# Reshaping a minibinder along the edge of a TonB C-terminal domain

The surface this binder covers is an exposed β-strand, a neighbouring patch of hydrophobic side chains and a proline-rich stretch near the N-terminus. It belongs to a TonB C-terminal domain-containing protein from a Gemmatimonadales bacterium. All structures and effects on binding described here come from computation, not experiment.

Target: MGPGSGRGAGEGGAIRPPELRDLAFPFDNPPKELRGASLDVTFWVRMDGRVERYRVQPQITDRGYARKFDEVIRAFRFTPARAPDGSRIAGTTTVTFTLPGKRSS

Starting binder, 74 residues: SRIIRYSDGRYAIEETERTRVIYPAAGGNYIVIRTRDRRFTFYDANGNVVLREFQRTSYQEEISAAELAALLAA

Predicted structure:
């Protein structure tokens, strides 16, 4: 349905964001300084569900952990973002990772 | 909740919450905002928490009063 319908909704309407797919076990023991930290990772997700790039806040300063983190993050797969008409598009989403503080029990 | 088991004794627990907010729009239609919160807690083989993940996704759509009635009846 064209004019006067829900077409205007596409302009500011519902883009469905990417969602995490198949979850491999992502991380090992965080360094002491990151225990209990929350990391906000914004993913730029391609139409095929692969990670194009990402930004993590706050930055990980431990080089060894940052390297492991990068390997895991780049292996993530998402359902792609969807335009209002259902077609696959590139999109972004943010996932918050909270590293253990202590008390695993 | 959902349990995800790995072959080496590690596991995760996924908890998903869905919420929606509905408000009137112009022309007798309604806006529905749907939010899905997915929370994962990952455990090592000894049961220690290794990581928590949280993803919130949301989108909105405009629906008719008839569609809203059908939605609320489900």
């Amino acid at each position: 349905m064209g004019p006067g319908s829900g077409r205007g909704a596409g302009e500011g309407g519902a883009i469905r964001p990417p969602e995490l797919r198949d979850l491999a076990f992502p991380f090992d023991n965080p360094p002491k300084e990151l225990r209990g930290a929350s990391l906000d990772v914004t993913f730029w997700v391609r139409m095929d569900g692969r990670v194009e790039r990402y930004r993590v806040q706050p930055q990980i300063t431990d080089r060894g952990y940052a390297r492991k983190f990068d390997e895991v993050i780049r292996a993530f797969r998402f359902t792609p973002a969807r335009a209002p008409d259902g077609s696959r598009i590139a999109g972004t989403t943010t996932v918050t990772f909270t590293l253990p503080g202590k008390r695993s029990s | 909740s959902r349990i995800i088991r790995y072959s080496d004794g590690r596991y995760a627990i996924e908890e998903t919450e869905r919420t929606r907010v509905i408000y009137p729009a112009a022309g007798g239609n309604y806006i529905v905002i749907r939010t899905r919160d997915r929370r994962f807690t990952f455990y090592d083989a000894n049961g220690n928490v290794v990581l928590r993940e949280f993803q919130r996704t949301s989108y909105q759509e405009e629906i008719s009063a008839a569609e809203l009635a059908a939605l609320l009846a489900a």

The binder's fourth strand pairs with the target's strand at T96 and T98, while its earlier strands reach across to target E19, L20, L23, F25 and P26. Each step modifies the best design so far and is compared with it.

## 1. F42E

Binder F42, in the third strand, rests against target F25 and P26. Changing it to glutamate brings a large predicted loss, and the change is dropped. The complex can no longer be modelled reliably, probably because a charge replaces a ring in a hydrophobic patch.

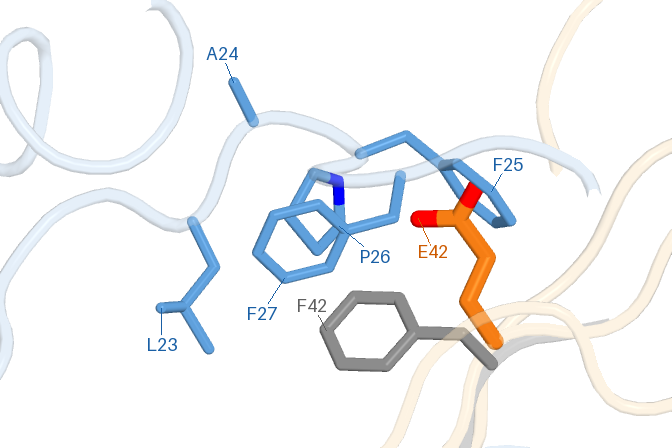
F42E overlaid on the earlier pose near target F25 and P26, with the old side chain gray, the new one orange and target residues blue. The close-ups each come from a single predicted structure, whose polar contacts are dashed; the discussion ignores those that don't recur across predictions.

## 2. R36K, F42M, Q55H

Binder R36 forms a salt bridge with target E19, and F42 meets target F25 and P26. Binder Q55 hydrogen-bonds to target T93 and the backbone of P18 and L20, and leans on V95. This variant is predicted to bind far worse and is discarded. With no dependable model, the blame cannot be divided.

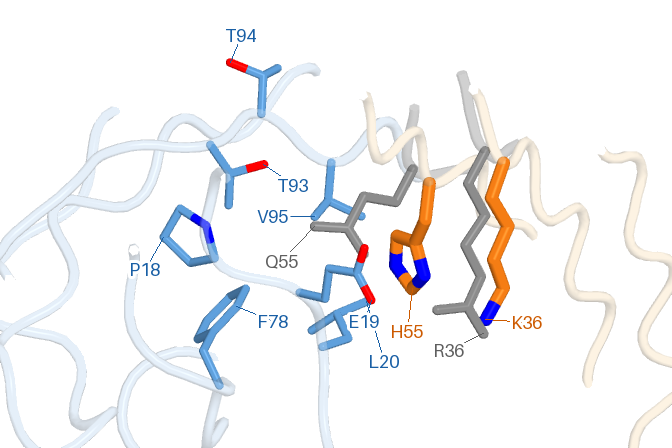
Q55H and R36K overlaid on the earlier pose near target P18, E19, L20 and T93.

## 3. F54P, Q55S, Y59P

Binder F54 pairs backbone to backbone with target T96, Q55 ties the target's strand to P18 and L20, and Y59 contacts target A14 and R16. The predicted loss is large, and the starting design stays. No trustworthy pose emerges. F54P is a natural suspect, since proline lacks the amide hydrogen used in strand pairing, but it is not isolated.

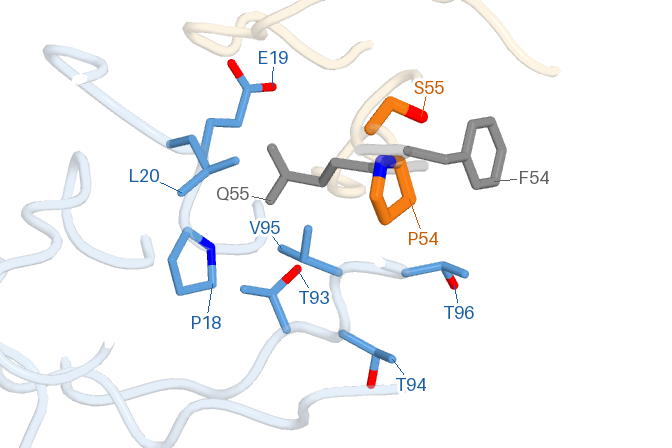
Q55S and F54P overlaid on the earlier pose near target L20 and T93 to T96.

## 4. E53D

Binder E53, in the fourth strand, lies against target F97. Aspartate is predicted to bind far worse and is rejected. The pose becomes too uncertain to read. Aspartate is a poor strand former, and its shorter side chain may trap the charge among hydrophobic residues.

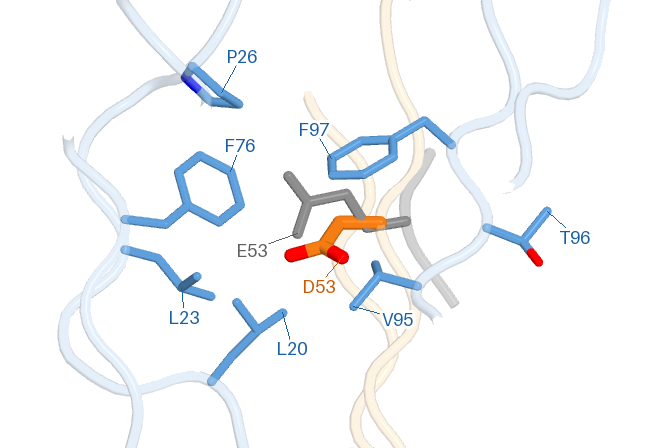
E53D overlaid on the earlier pose near target F76, V95 and F97.

## 5. T19E, Q60E

Binder T19, in the second strand, has no consistent target contact, and Q60, in the fourth, only grazes target A14. Together the changes give a large predicted gain, making this the best design so far. Binder E60 now forms a backbone hydrogen bond with target A14, which Y59 lets go, and E53 reaches target F76. Position 19 still makes no lasting contact. Longer strand pairing may explain the gain, though neither change is tested alone.

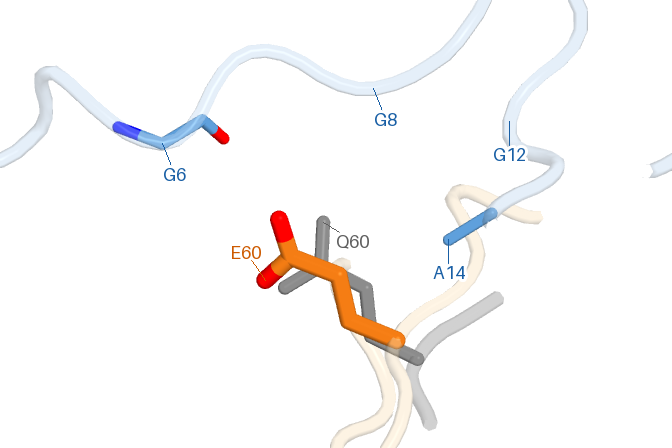
Q60E beside target G12 and A14.

## 6. D44F, Q55T

Binder D44, in a loop, brushes target F25, while Q55 hydrogen-bonds to target P18, L20 and T93. The pair is predicted to bind far worse and is left behind. The model gives no reliable placement. Threonine is probably too short to replace glutamine's bonds, but the new loop phenylalanine may also matter.

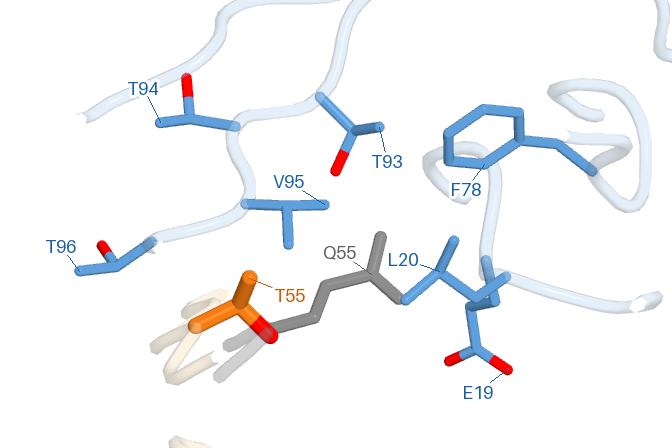
Q55T overlaid on the earlier pose near target L20, T93 and V95.

## 7. Q55S

Here binder Q55, with its bonds to target P18, L20 and T93, changes alone. The result is a predicted loss, so glutamine stays. Serine only skims target T94 and V95, and binder E53 loses target F76. The long amide apparently spans a gap that a short hydroxyl cannot.

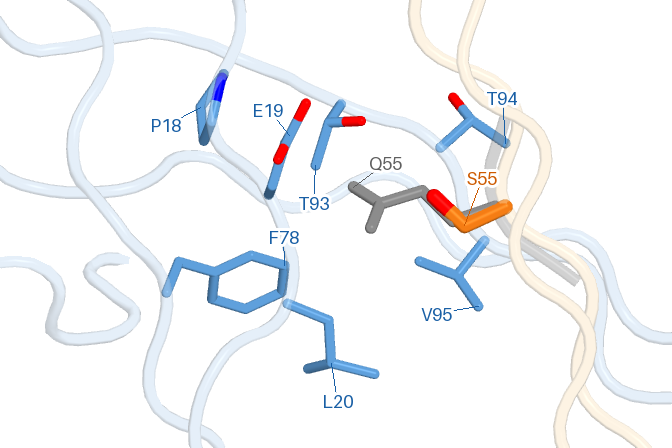
Q55S near target P18, L20 and T93 to V95.

## 8. L51M

Binder L51, in the fourth strand, sits among target P26, F97 and L99. Methionine leaves predicted binding about the same, and leucine is retained. The same target residues are contacted, suggesting that either flexible hydrophobic side chain fits.

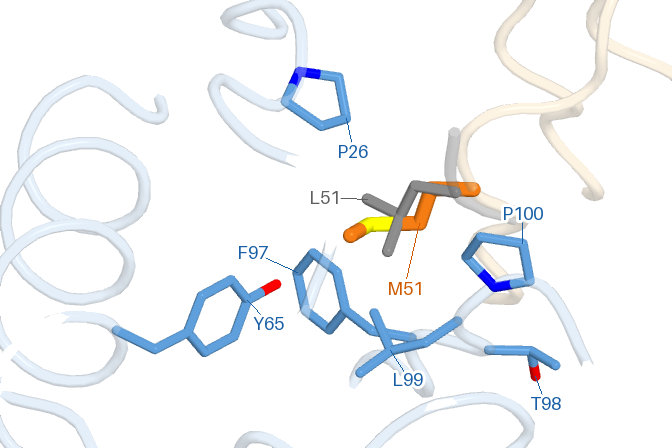
L51M among target P26, F97 and L99.

## 9. R10E

Binder R10, in the second strand, lies against target F25. Reversing its charge causes a large predicted loss and is not kept. Glutamate scarcely reaches the ring. Binder Y59 regains target A14, but E53 loses target F76 and Q55 its bond to target P18. A cation plausibly suits the aromatic face better than an anion.

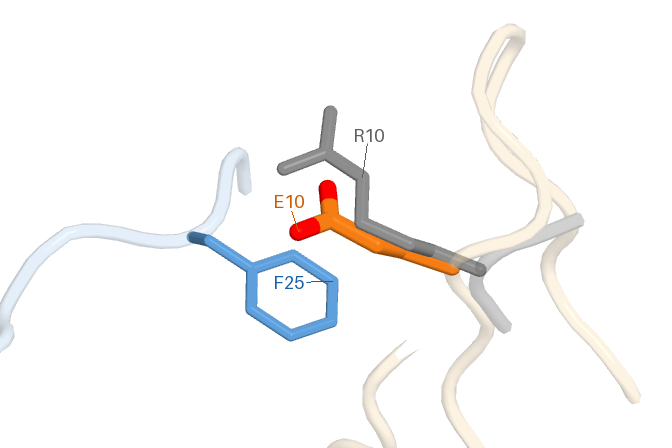
R10E beside target F25, with the old binder overlaid on the new pose.

## 10. R10F

The same arginine beside target F25 now becomes phenylalanine. This is predicted to bind worse, and R10 remains. The rings form no stable contact, and binder F40, F42 and E53 lose target L23, P26 and F76 respectively. Reach and positive charge seem more useful here than hydrophobicity.

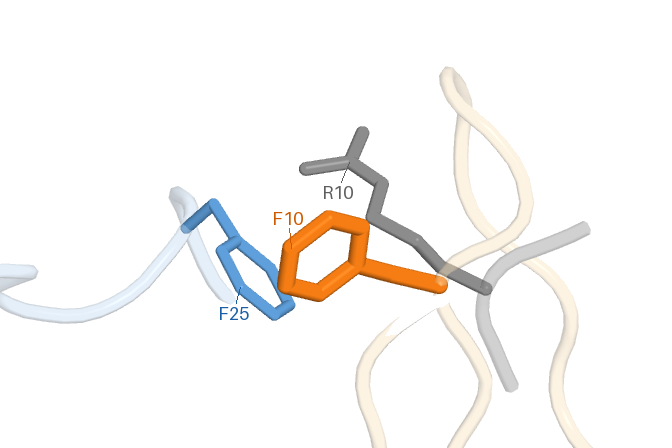
R10F and target F25, with the old binder overlaid on the new pose.

## 11. E53S

Binder E53 now touches both target F76 and F97. Serine yields a predicted gain and joins the best design so far. It keeps only the F97 contact, so the benefit likely comes from removing a charge from hydrophobic surroundings, consistent with the aspartate result.

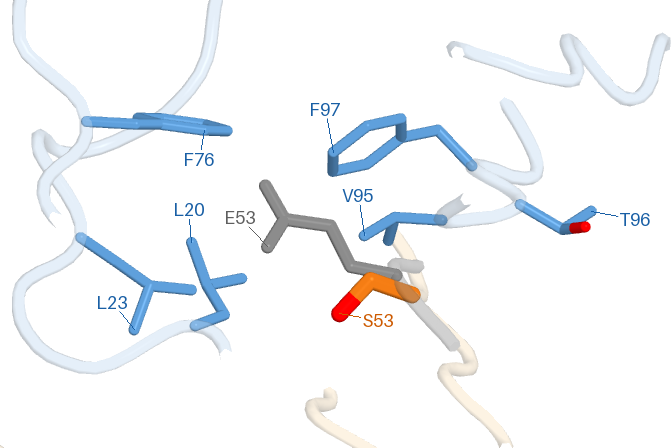
E53S near target F76, V95 and F97.

## 12. V50Y, F54T, Q55A

In the binder's fourth strand, V50 touches target F25, F54 pairs with target T96, and Q55 bonds to target P18, L20 and T93. The trio is predicted to bind far worse and is set aside. The binder shifts: Y50 adds target P26 and T54 keeps the backbone pairing, but A55 makes none of glutamine's bonds and Y59 leaves target P17. The missing bonds probably contribute, as may tyrosine's bulk at position 50.

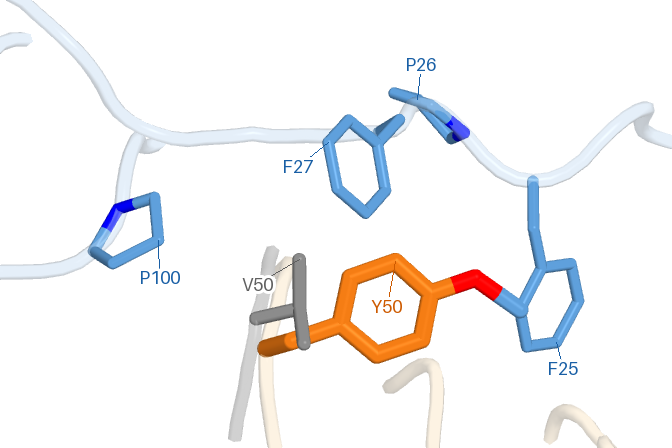
V50Y near target F25, P26 and F27.

## 13. S53W, Y59I

Binder S53 touches target F97, while Y59 hydrogen-bonds to target R16 and lies along R16 and P17. A large predicted loss follows, and neither change is kept. W53 reaches target L20, V95 and F97, so more contact is no guarantee of improvement. I59 keeps the packing without the hydrogen bond, and binder T57 stops leaning on target E19. Tryptophan may be too bulky, but the effects are not separated.

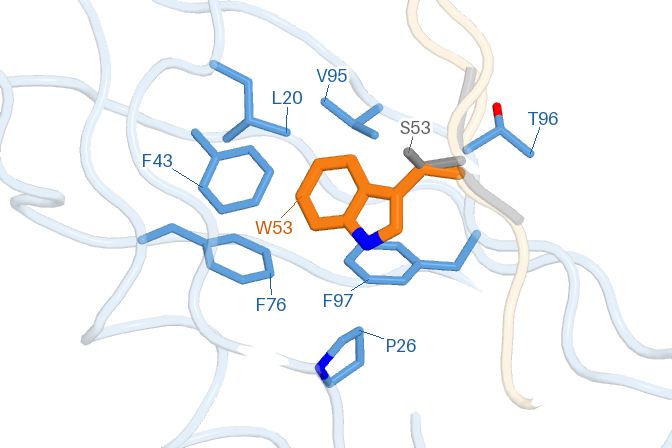
S53W among target L20, F76, V95 and F97.

## 14. R10K, R36E, E62D

Binder R10 meets target F25, R36 forms its salt bridge with target E19, and E62 just grazes target A9. Predicted binding is essentially unchanged, so the best design so far stands. K10 keeps F25, fitting the idea that a long cation suits it, and D62 has no regular partner. E36 puts a negative charge near target E19, which suggests the salt bridge is dispensable unless the other changes compensate.

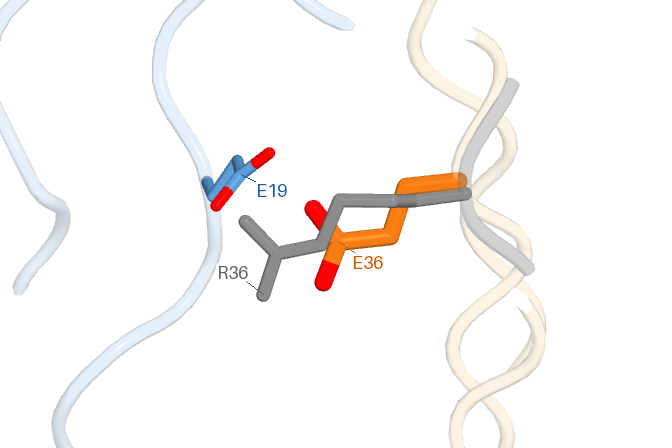
R36E beside target E19.

## 15. Q55S, Y59P

Binder Q55 supplies hydrogen bonds to target P18, L20 and T93, and Y59 to target R16. Replacing both is predicted to bind worse, and the variant is dropped. S55 still touches target V95 and P59 lies against target R16 and P17, but those bonds vanish, a likely cause of the loss. The pose survives, which adds to the suspicion on F54P in step 3.

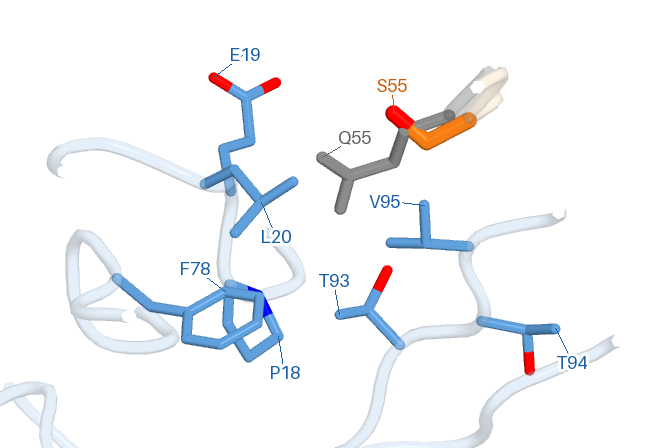
Q55S near target P18, L20, T93 and V95.

## 16. V49I, S53L, Q55S

Binder V49, in a loop, brushes target P100, S53 touches target F97, and Q55 holds its hydrogen-bond network. The combination is predicted to bind better and becomes the best design so far. L53 nestles against target F76, V95 and F97, while I49 and S55 make only glancing contacts. Binder R38 takes over the salt bridge to target E19 from R36 and settles against L20, and binder Y6 gains packing with target L23. Since Q55S alone was a predicted loss, leucine's fit plausibly outweighs it, though no variant isolates S53L.

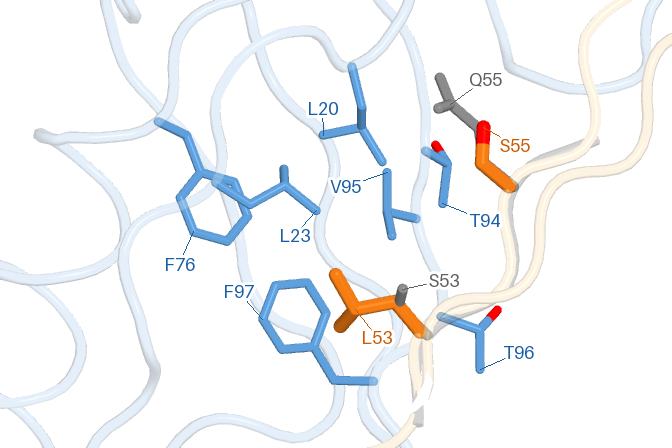
S53L and Q55S near target L20, F76, V95 and F97.

## 17. R36Y, R38Q, F40M

In the binder's third strand, R36 now hardly meets target E19, R38 engages E19 and L20, and F40 covers target L20 and L23. These changes produce a predicted loss and are not adopted. Y36 touches E19, Q38 keeps only the bond to L20's backbone, and M40 keeps only L23. Binder R18 picks up a salt bridge to target E19 but approaches the like charge of target R16, while T57 loses E19 and Y6 its packing with L23. Thinner coverage of the target's leucines may be part of the cost.

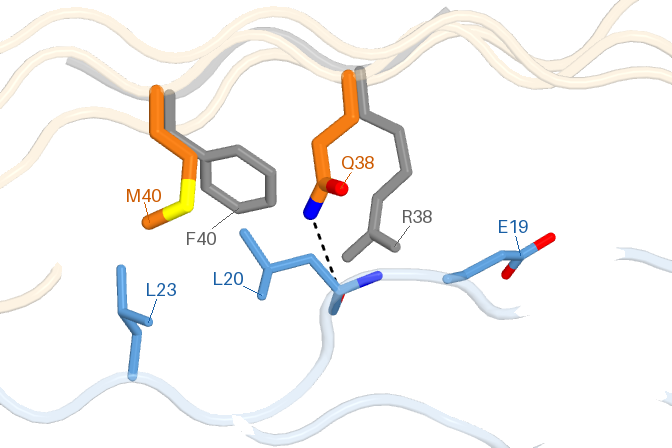
R38Q and F40M beside target E19, L20 and L23.

## What the target wants

The best design overall comes from step 16 and carries T19E, V49I, S53L, Q55S and Q60E. It is predicted to bind far better than the start, with a confidently modelled interface.

Final binder: SRIIRYSDGRYAIEETERERVIYPAAGGNYIVIRTRDRRFTFYDANGNIVLRLFSRTSYEEEISAAELAALLAA

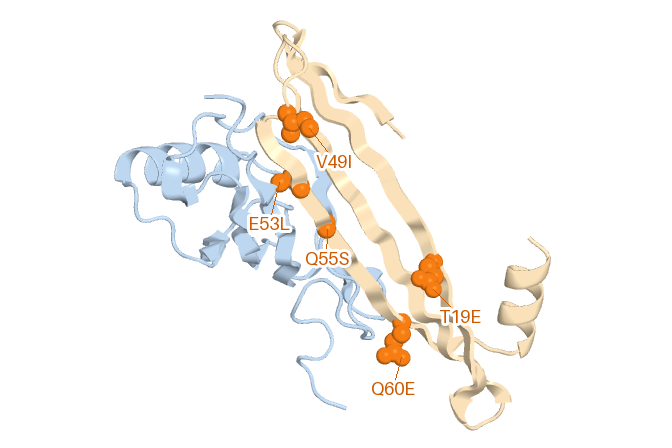
The whole final complex, target pale blue and binder pale orange, with side chains that differ from the start as orange spheres.

The predictions favor a continuous edge strand, with binder R52 and F54 pairing with target T98 and T96, and E60 bonding to the target's backbone farther along, finally at G13. Beside that strand they favor hydrophobic cover: leucine or methionine at binder position 51, an uncharged residue at 53 (leucine in the best design), and phenylalanines at 40 and 42 over target L20, L23, F25 and P26.

At the rim, they favor a long cation at binder position 10 against target F25. The better designs also retain R38 by target E19 and L20, and Y59 along target R16 and P17. Glutamine is preferred at binder position 55, with serine appearing in a predicted gain only alongside L53 and I49.

The predictions argue against acidic side chains at binder positions 10, 42 and 53 and phenylalanine at 10. Less certainly, because they came with other changes, proline at 54 and tryptophan at 53 are also best avoided.